Student: The target is a Zn-ribbon domain-containing OB-fold protein from Actinomycetota.

Target sequence: MTDIRRPVPRPSPETTEFWEACRQERFQMPQCRDCGSFWFPPSAFCPQCWSLHWDWREASGSGQLHTFVIFRRQYHPAFPTPYALGVAQLEEGPRVLGRILTDGLDRLHVGLQVKLVWDHTGEWNIPAFQPVYDSGIEEPKVMGILKKLSG

Starting minibinder: QETATDRFQRRFLEILRDLADEDYDPEDADENYENEEDRELARGIAAAGPEGASYFYFNFLKLLRQ

Predicted starting complex, target first:
Amino acid sequence: MTDIRRPVPRPSPETTEFWEACRQERFQMPQCRDCGSFWFPPSAFCPQCWSLHWDWREASGSGQLHTFVIFRRQYHPAFPTPYALGVAQLEEGPRVLGRILTDGLDRLHVGLQVKLVWDHTGEWNIPAFQPVYDSGIEEPKVMGILKKLSG
Amino acid sequence: QETATDRFQRRFLEILRDLADEDYDPEDADENYENEEDRELARGIAAAGPEGASYFYFNFLKLLRQ
Repeated sequence: MTDIRRPVPRPSPETTEFWEACRQERFQMPQCRDCGSFWFPPSAFCPQCWSLHWDWREASGSGQLHTFVIFRRQYHPAFPTPYALGVAQLEEGPRVLGRILTDGLDRLHVGLQVKLVWDHTGEWNIPAFQPVYDSGIEEPKVMGILKKLSG
Repeated sequence: QETATDRFQRRFLEILRDLADEDYDPEDADENYENEEDRELARGIAAAGPEGASYFYFNFLKLLRQ
């Protein structure tokens, strides 16, 4: 009865539905009905135009690494070091903080493409992000540019 | 235009960078931050662990909206 336990989310009224969707591996964000903005984390009204009218929308989970921090000192025994926390700039607009799950911390850089993956912790599915290195092709920088231009 | 959430995220990330600095001592929060909100945030993130803090970042945002 002495197992080291990971910290777990503590839902609030504003985030309960978000975490329930996560249990089904669905990543949802609010979208304003009046101005069309997506935002994160969930709140009672649109932070852009103050509307109380919005819907939950499933989001792609795709974006770019906006910034990150690598931790080499351990603060919690359940989380071995090193690891990275970062902010993903999502295609829909919002910036979402989460762990960056990778075996290659040295390859992380601002602008790196990332995709949402689920970090399974106890009974929770927590949004995290994984680098996307393009499609098994050569040096991603050059080939990624060529694929983008050819469309 | 930067929202209140964007400002909080920026402050949160600045504190995360401090905590990642090998020379930083979280017990010195009173000396490292001028305002009580940042001190409370730094202590809270250190106590929960930075990786754990990402799980309930939403709760920290709510506490610091004031």

All structures and binding effects discussed here are computed predictions, not measurements.

What does the binder mutation T3->V do?

Tutor: It is predicted to be neutral. Neither side chain makes lasting contact with the target from this loop, so the starting design remains the parent, against which mutants are compared.

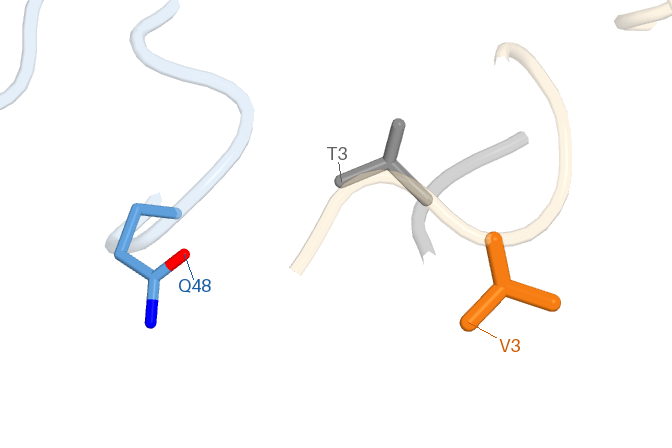
T3->V near target Q48, with the old side chain gray, the new one orange and target residues blue. Dashes in these pictures mark polar contacts in a single prediction; only those that persist from model to model count as bonds in the text.

Student: What about P50->I, in helix 3?

Tutor: That mutant scores below the parent. Proline rests against target F71 and Y75. Isoleucine keeps F71 but trades Y75 for Y83 and L85, while binder E51 loses Y83. The branched side chain may crowd its neighbor.

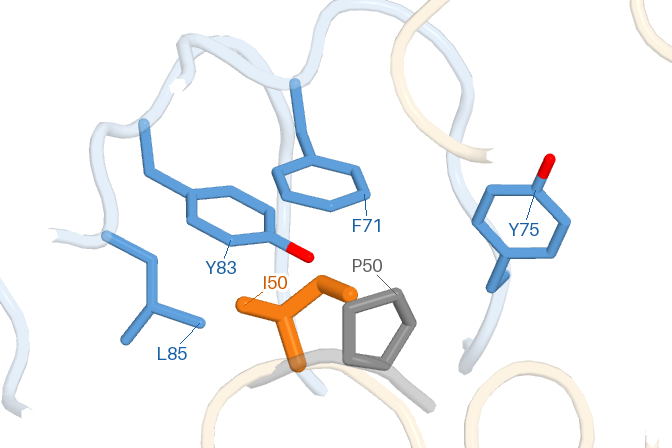
P50->I with target F71, Y75, Y83 and L85.

Student: And A20->I together with E51->R?

Tutor: The pair is predicted to be strongly deleterious, with no reliable bound arrangement. In the parent, A20 in helix 1 meets target F71, and E51 in helix 3 meets target F79 and Y83. Extra bulk or the reversed charge could be responsible.

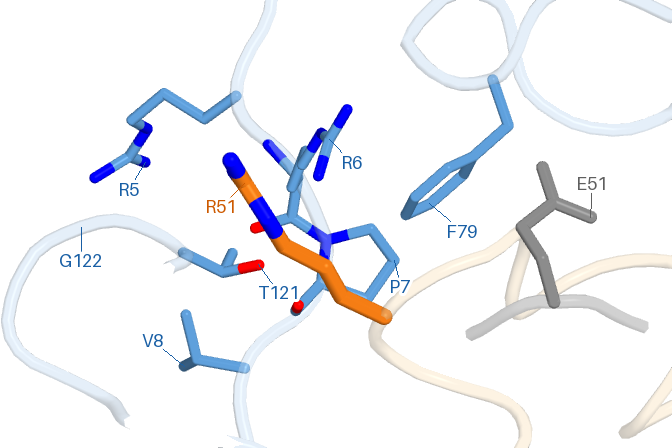
E51->R laid onto the parent's pose, with target residues including R5, R6 and F79.

Student: How does P26->L fare?

Tutor: It scores level with the parent. This loop proline only grazes target R73 and Y75, and leucine finds no lasting partner, so little seems at stake.

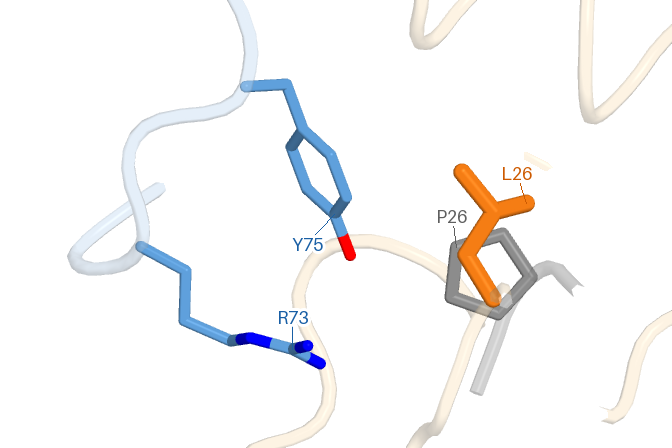
P26->L with target R73 and Y75.

Student: What happens with N59->V and K62->Y in helix 4?

Tutor: Together they are predicted to be neutral. Valine gives up a hydrogen bond to the target's R10 backbone, and tyrosine exchanges a salt bridge with target E14 for packing on P41. Binder Y55 and F58 also lose target P9 and F18, respectively. The new packing may compensate, or those contacts may matter little.

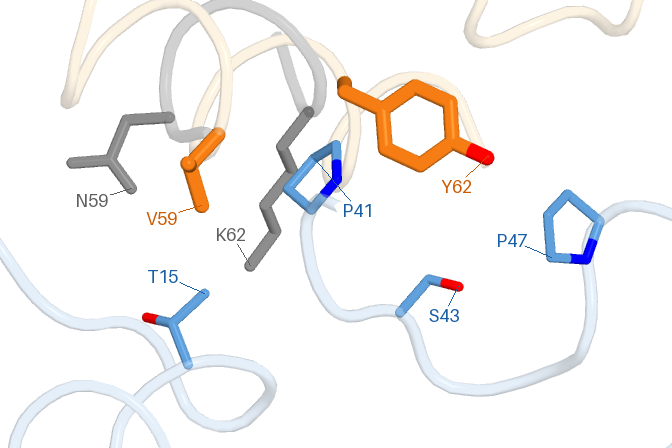
N59->V and K62->Y, with the parent laid onto the mutant's pose, near target T15, P41, S43 and P47.

Student: What about L19->Y, in helix 1?

Tutor: It scores about the same as the parent. Both residues lie against target F71 and Y75 and make a backbone hydrogen bond to Y75, so there is room for a ring.

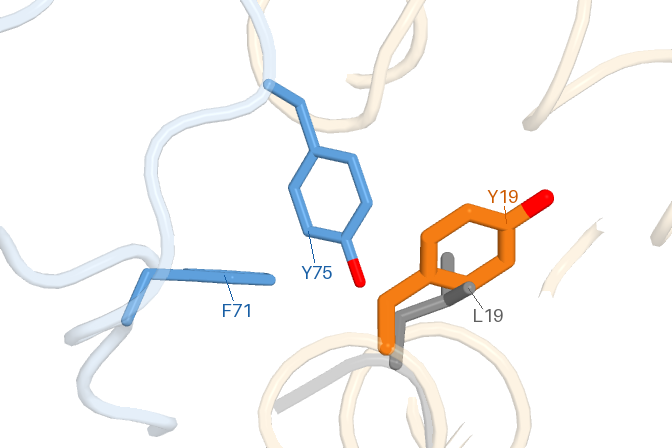
L19->Y with target F71 and Y75.

Student: And F56->N?

Tutor: The prediction is neutral. From its loop, phenylalanine just brushes target P7, V8 and R10. Asparagine hydrogen-bonds to the V8 and R10 backbone and packs against P9 and R10. Those bonds may merely replace ones to water.

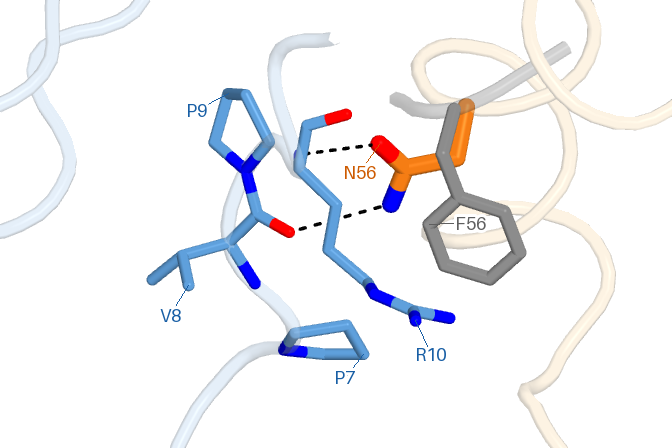
F56->N with target P7, V8, P9 and R10.

Student: Suppose S54->D is combined with F56->Y.

Tutor: That is predicted to be deleterious. S54 in helix 3 sits against target L97, whereas aspartate only skims L97, I126 and P127, and tyrosine has no stable contact. A charge among nonpolar groups is a plausible cost, but neither mutation is isolated.

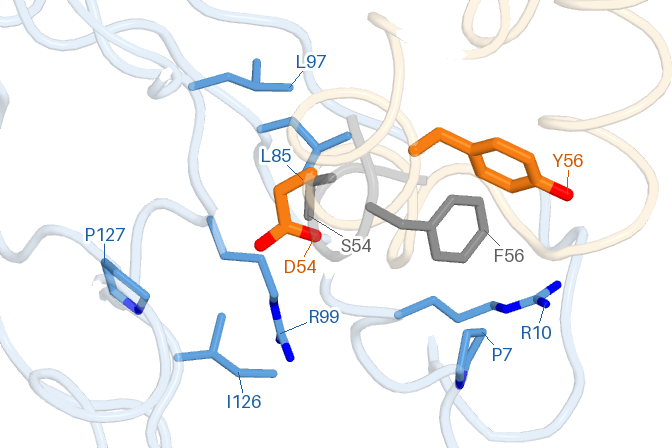
S54->D and F56->Y with target residues including P7, R10, L97, I126 and P127.

Student: What does F58->V do in helix 4?

Tutor: It scores on a par with the parent. Phenylalanine spans target T15, F18, W19, F40 and P41, while valine reaches only T15 and F40. The contacts don't explain why so much packing is dispensable.

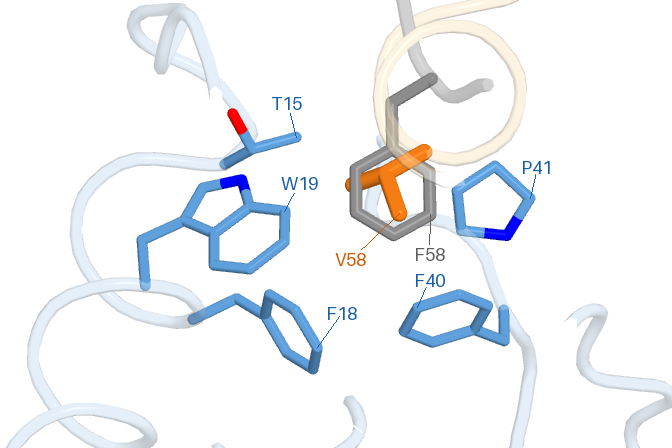
F58->V with target T15, F18, W19, F40 and P41.

Student: And E22->D?

Tutor: It is predicted to be neutral. Glutamate in this loop lightly touches target R72 and R73, and aspartate just R73. The charge is preserved at the interface's edge.

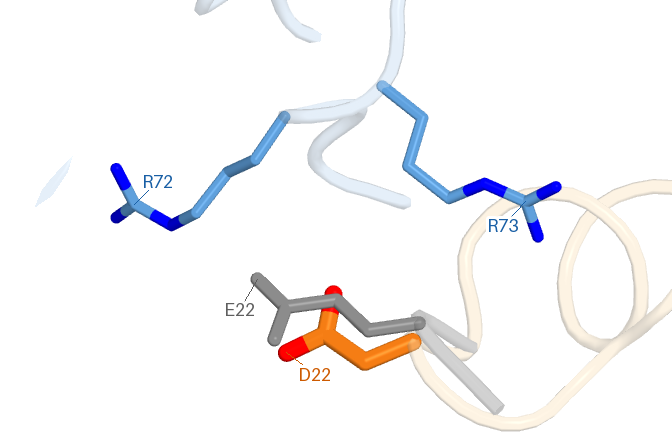
E22->D with target R72 and R73.

Student: How about Q9->L with S54->A?

Tutor: This mutant scores above the parent and takes its place. In helix 1, glutamine's contact with target V87 and hydrogen bond to the R95 backbone give way to leucine packing on R95 and L97. Alanine keeps L97 and adds L85. Binder Y55 gains a hydrogen bond to target D119 but loses P7 and P9, and binder F58 loses F18. Nonpolar side chains probably suit these greasy target strands, though the credit can't be divided.

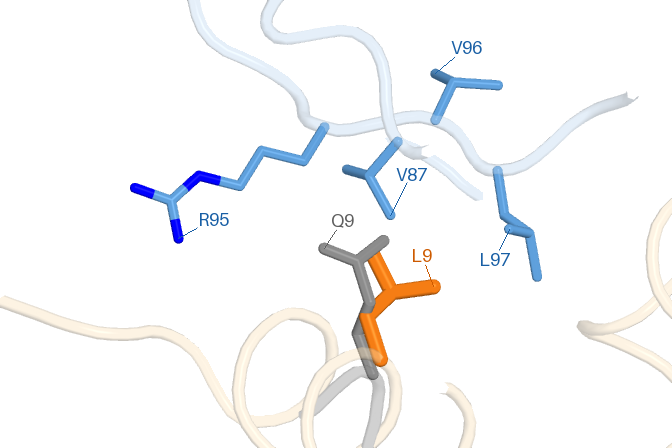
Q9->L with target V87, R95, V96 and L97.

Student: What do L19->G and E51->K do to that parent?

Tutor: The mutant scores far below it and cannot be placed confidently on the target. Glycine removes the side chain that meets target F71 and Y75 and may loosen the helix. Lysine brings positive charge where E51 touches target F79, Y83, L85 and R99. Either could be the cause.

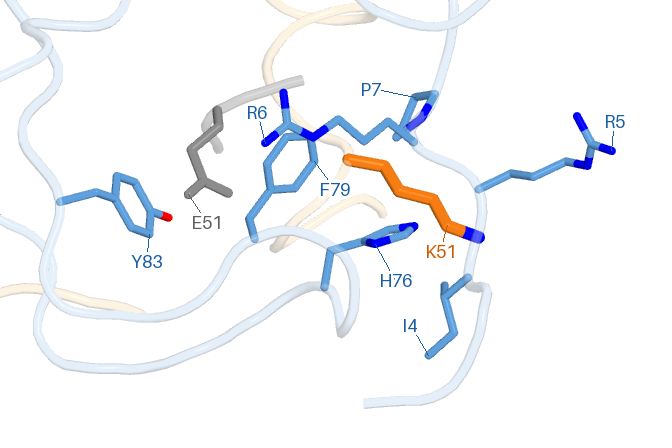
E51->K laid onto the parent's pose, with target residues including R6, H76, F79 and Y83.

Student: And L19->F?

Tutor: It is predicted to be beneficial and joins the parent. Phenylalanine keeps leucine's contacts with target F71 and Y75, including the backbone hydrogen bond. Binder L13 gains target V69, binder R17 bonds to the F68 backbone and binder F58 regains F18, while binder E51 loses R99. The ring may seat helix 1 better. Tyrosine's neutral result could reflect its hydroxyl or its different parent.

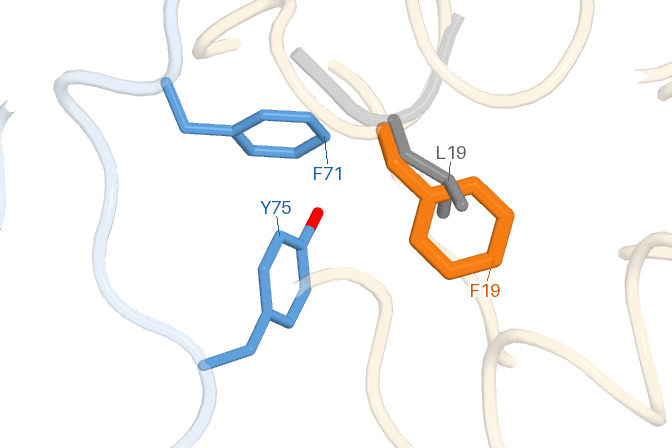
L19->F with target F71 and Y75.

Student: What about L13->K, also in helix 1?

Tutor: That is predicted to be strongly deleterious. Leucine nestles among target T67, F68, V69 and V87. Lysine keeps T67 and V69 and hydrogen-bonds to T67, but loses F68 and V87, and binder R17 loses its own bond to T67. Burying a charge here is probably expensive.

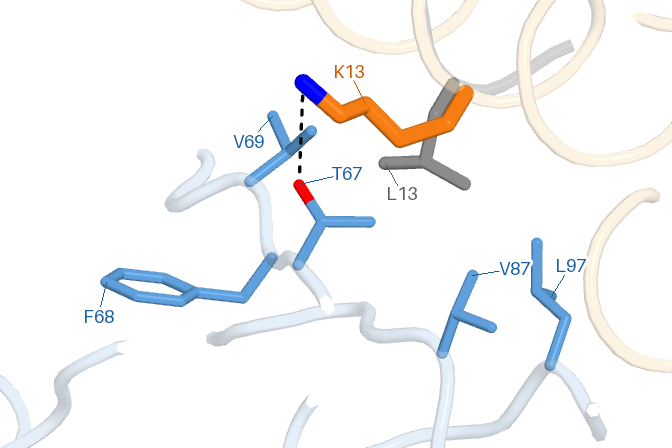
L13->K with target T67, F68, V69, V87 and L97.

Student: How does L9->W compare?

Tutor: It scores below the parent. Tryptophan leaves target R95 for V87 and L97, while binder D6 stops packing on R95 and binder L13 loses V69. The large ring seems to disturb its neighbors' fit.

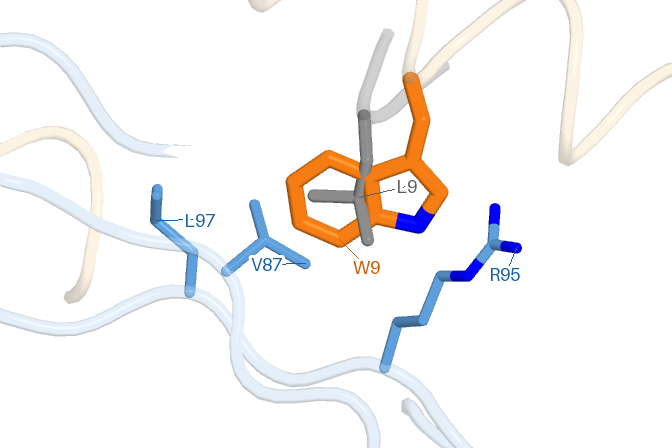
L9->W with target V87, R95 and L97.

Student: And R17->K, further along that helix?

Tutor: The predicted effect is neutral, so arginine stays. Lysine retains the hydrogen bond to target T67 and the packing on V69. It drops the bond to the F68 backbone, which seems dispensable.

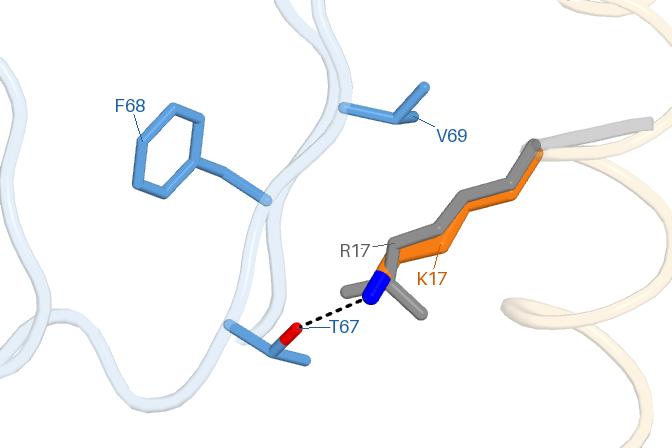
R17->K with target T67, F68 and V69.

Student: What if R17->K comes with F19->Q?

Tutor: That mutant scores far below the parent. Lysine behaves as before, and glutamine still touches target F71 and Y75 and keeps the backbone bond. Since R17->K alone is neutral, F19->Q is the likely cause. A polar amide is probably a poor partner for those rings, even when it reaches them.

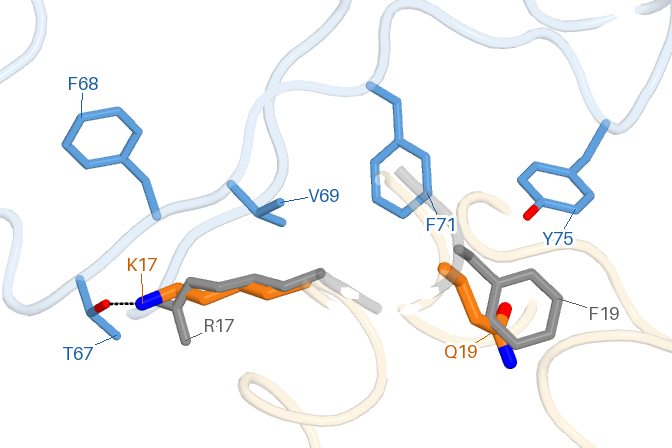
F19->Q and R17->K with target T67, F68, V69, F71 and Y75.

Student: What does D6->K do, early in helix 1?

Tutor: It is predicted to be neutral. Lysine still leans on target R95, but replaces a salt bridge with neighboring like charges. Water may screen the charges here.

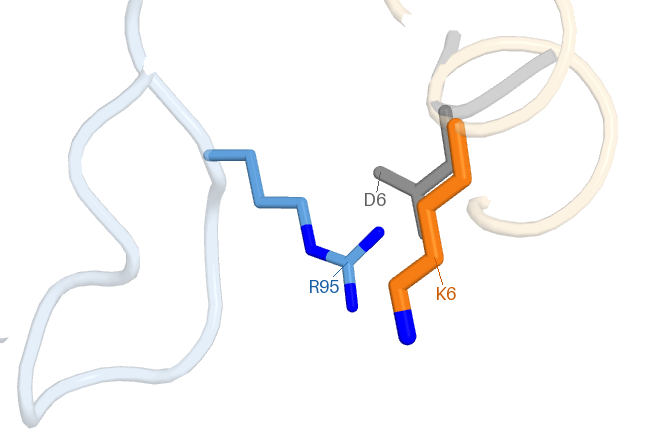
D6->K with target R95.

Student: And E51->I?

Tutor: It scores above the parent and is kept. Isoleucine holds on to target F79 and Y83 and adds R99. Binder Y55 gains target V8, and binder F56 trades P7 for R10. A hydrocarbon side chain probably suits this aromatic patch better than a carboxylate.

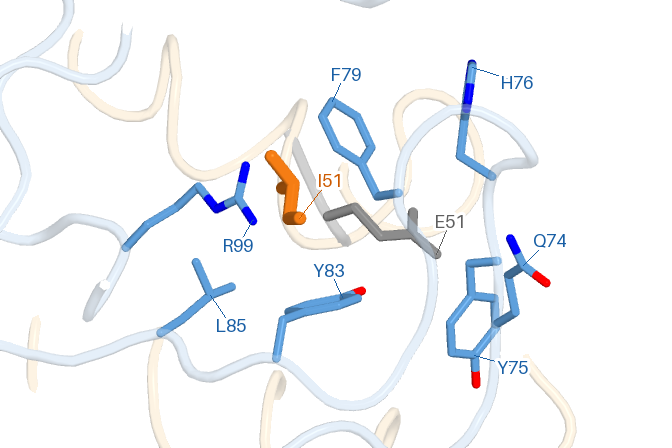
E51->I with target residues including Y75, F79, Y83, L85 and R99.

Student: Which design is best overall?

Tutor: That one, carrying Q9->L, L19->F, E51->I and S54->A. It scores far above the start, with a confidently predicted interface.

Its sequence is: QETATDRFLRRFLEILRDFADEDYDPEDADENYENEEDRELARGIAAAGPIGAAYFYFNFLKLLRQ

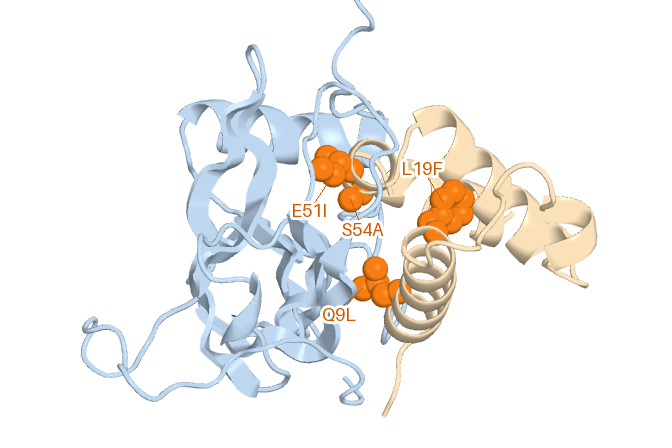
The whole complex, with the target pale blue, the binder pale orange and side chains that differ from the start as orange spheres.

Student: So what does this target want from a binder?

Tutor: The predictions favor nonpolar side chains of the right size against its strands and aromatic patches. In helix 1, that means leucine at 9 by target V87 and R95, leucine at 13 by V69 and V87, and phenylalanine at 19 against F71 and Y75. In helix 3, it means proline at 50, isoleucine at 51 by target F79 and Y83, and alanine at 54 by L85 and L97, although the gains at 9 and 54 are only seen together. Binder F12, L16, Y55 and Y57 also contribute contacts, but are never varied.

Binder positions 3, 6, 17, 22, 26, 56, 58, 59 and 62 tolerate at least one replacement, and an extra hydrogen bond does not guarantee a gain. The predictions disfavor lysine at 13, glutamine at 19, tryptophan at 9 and isoleucine at 50. Positive charge at 51, aspartate at 54, glycine at 19 and isoleucine at 20 are also suspect, though each appears only alongside another mutation.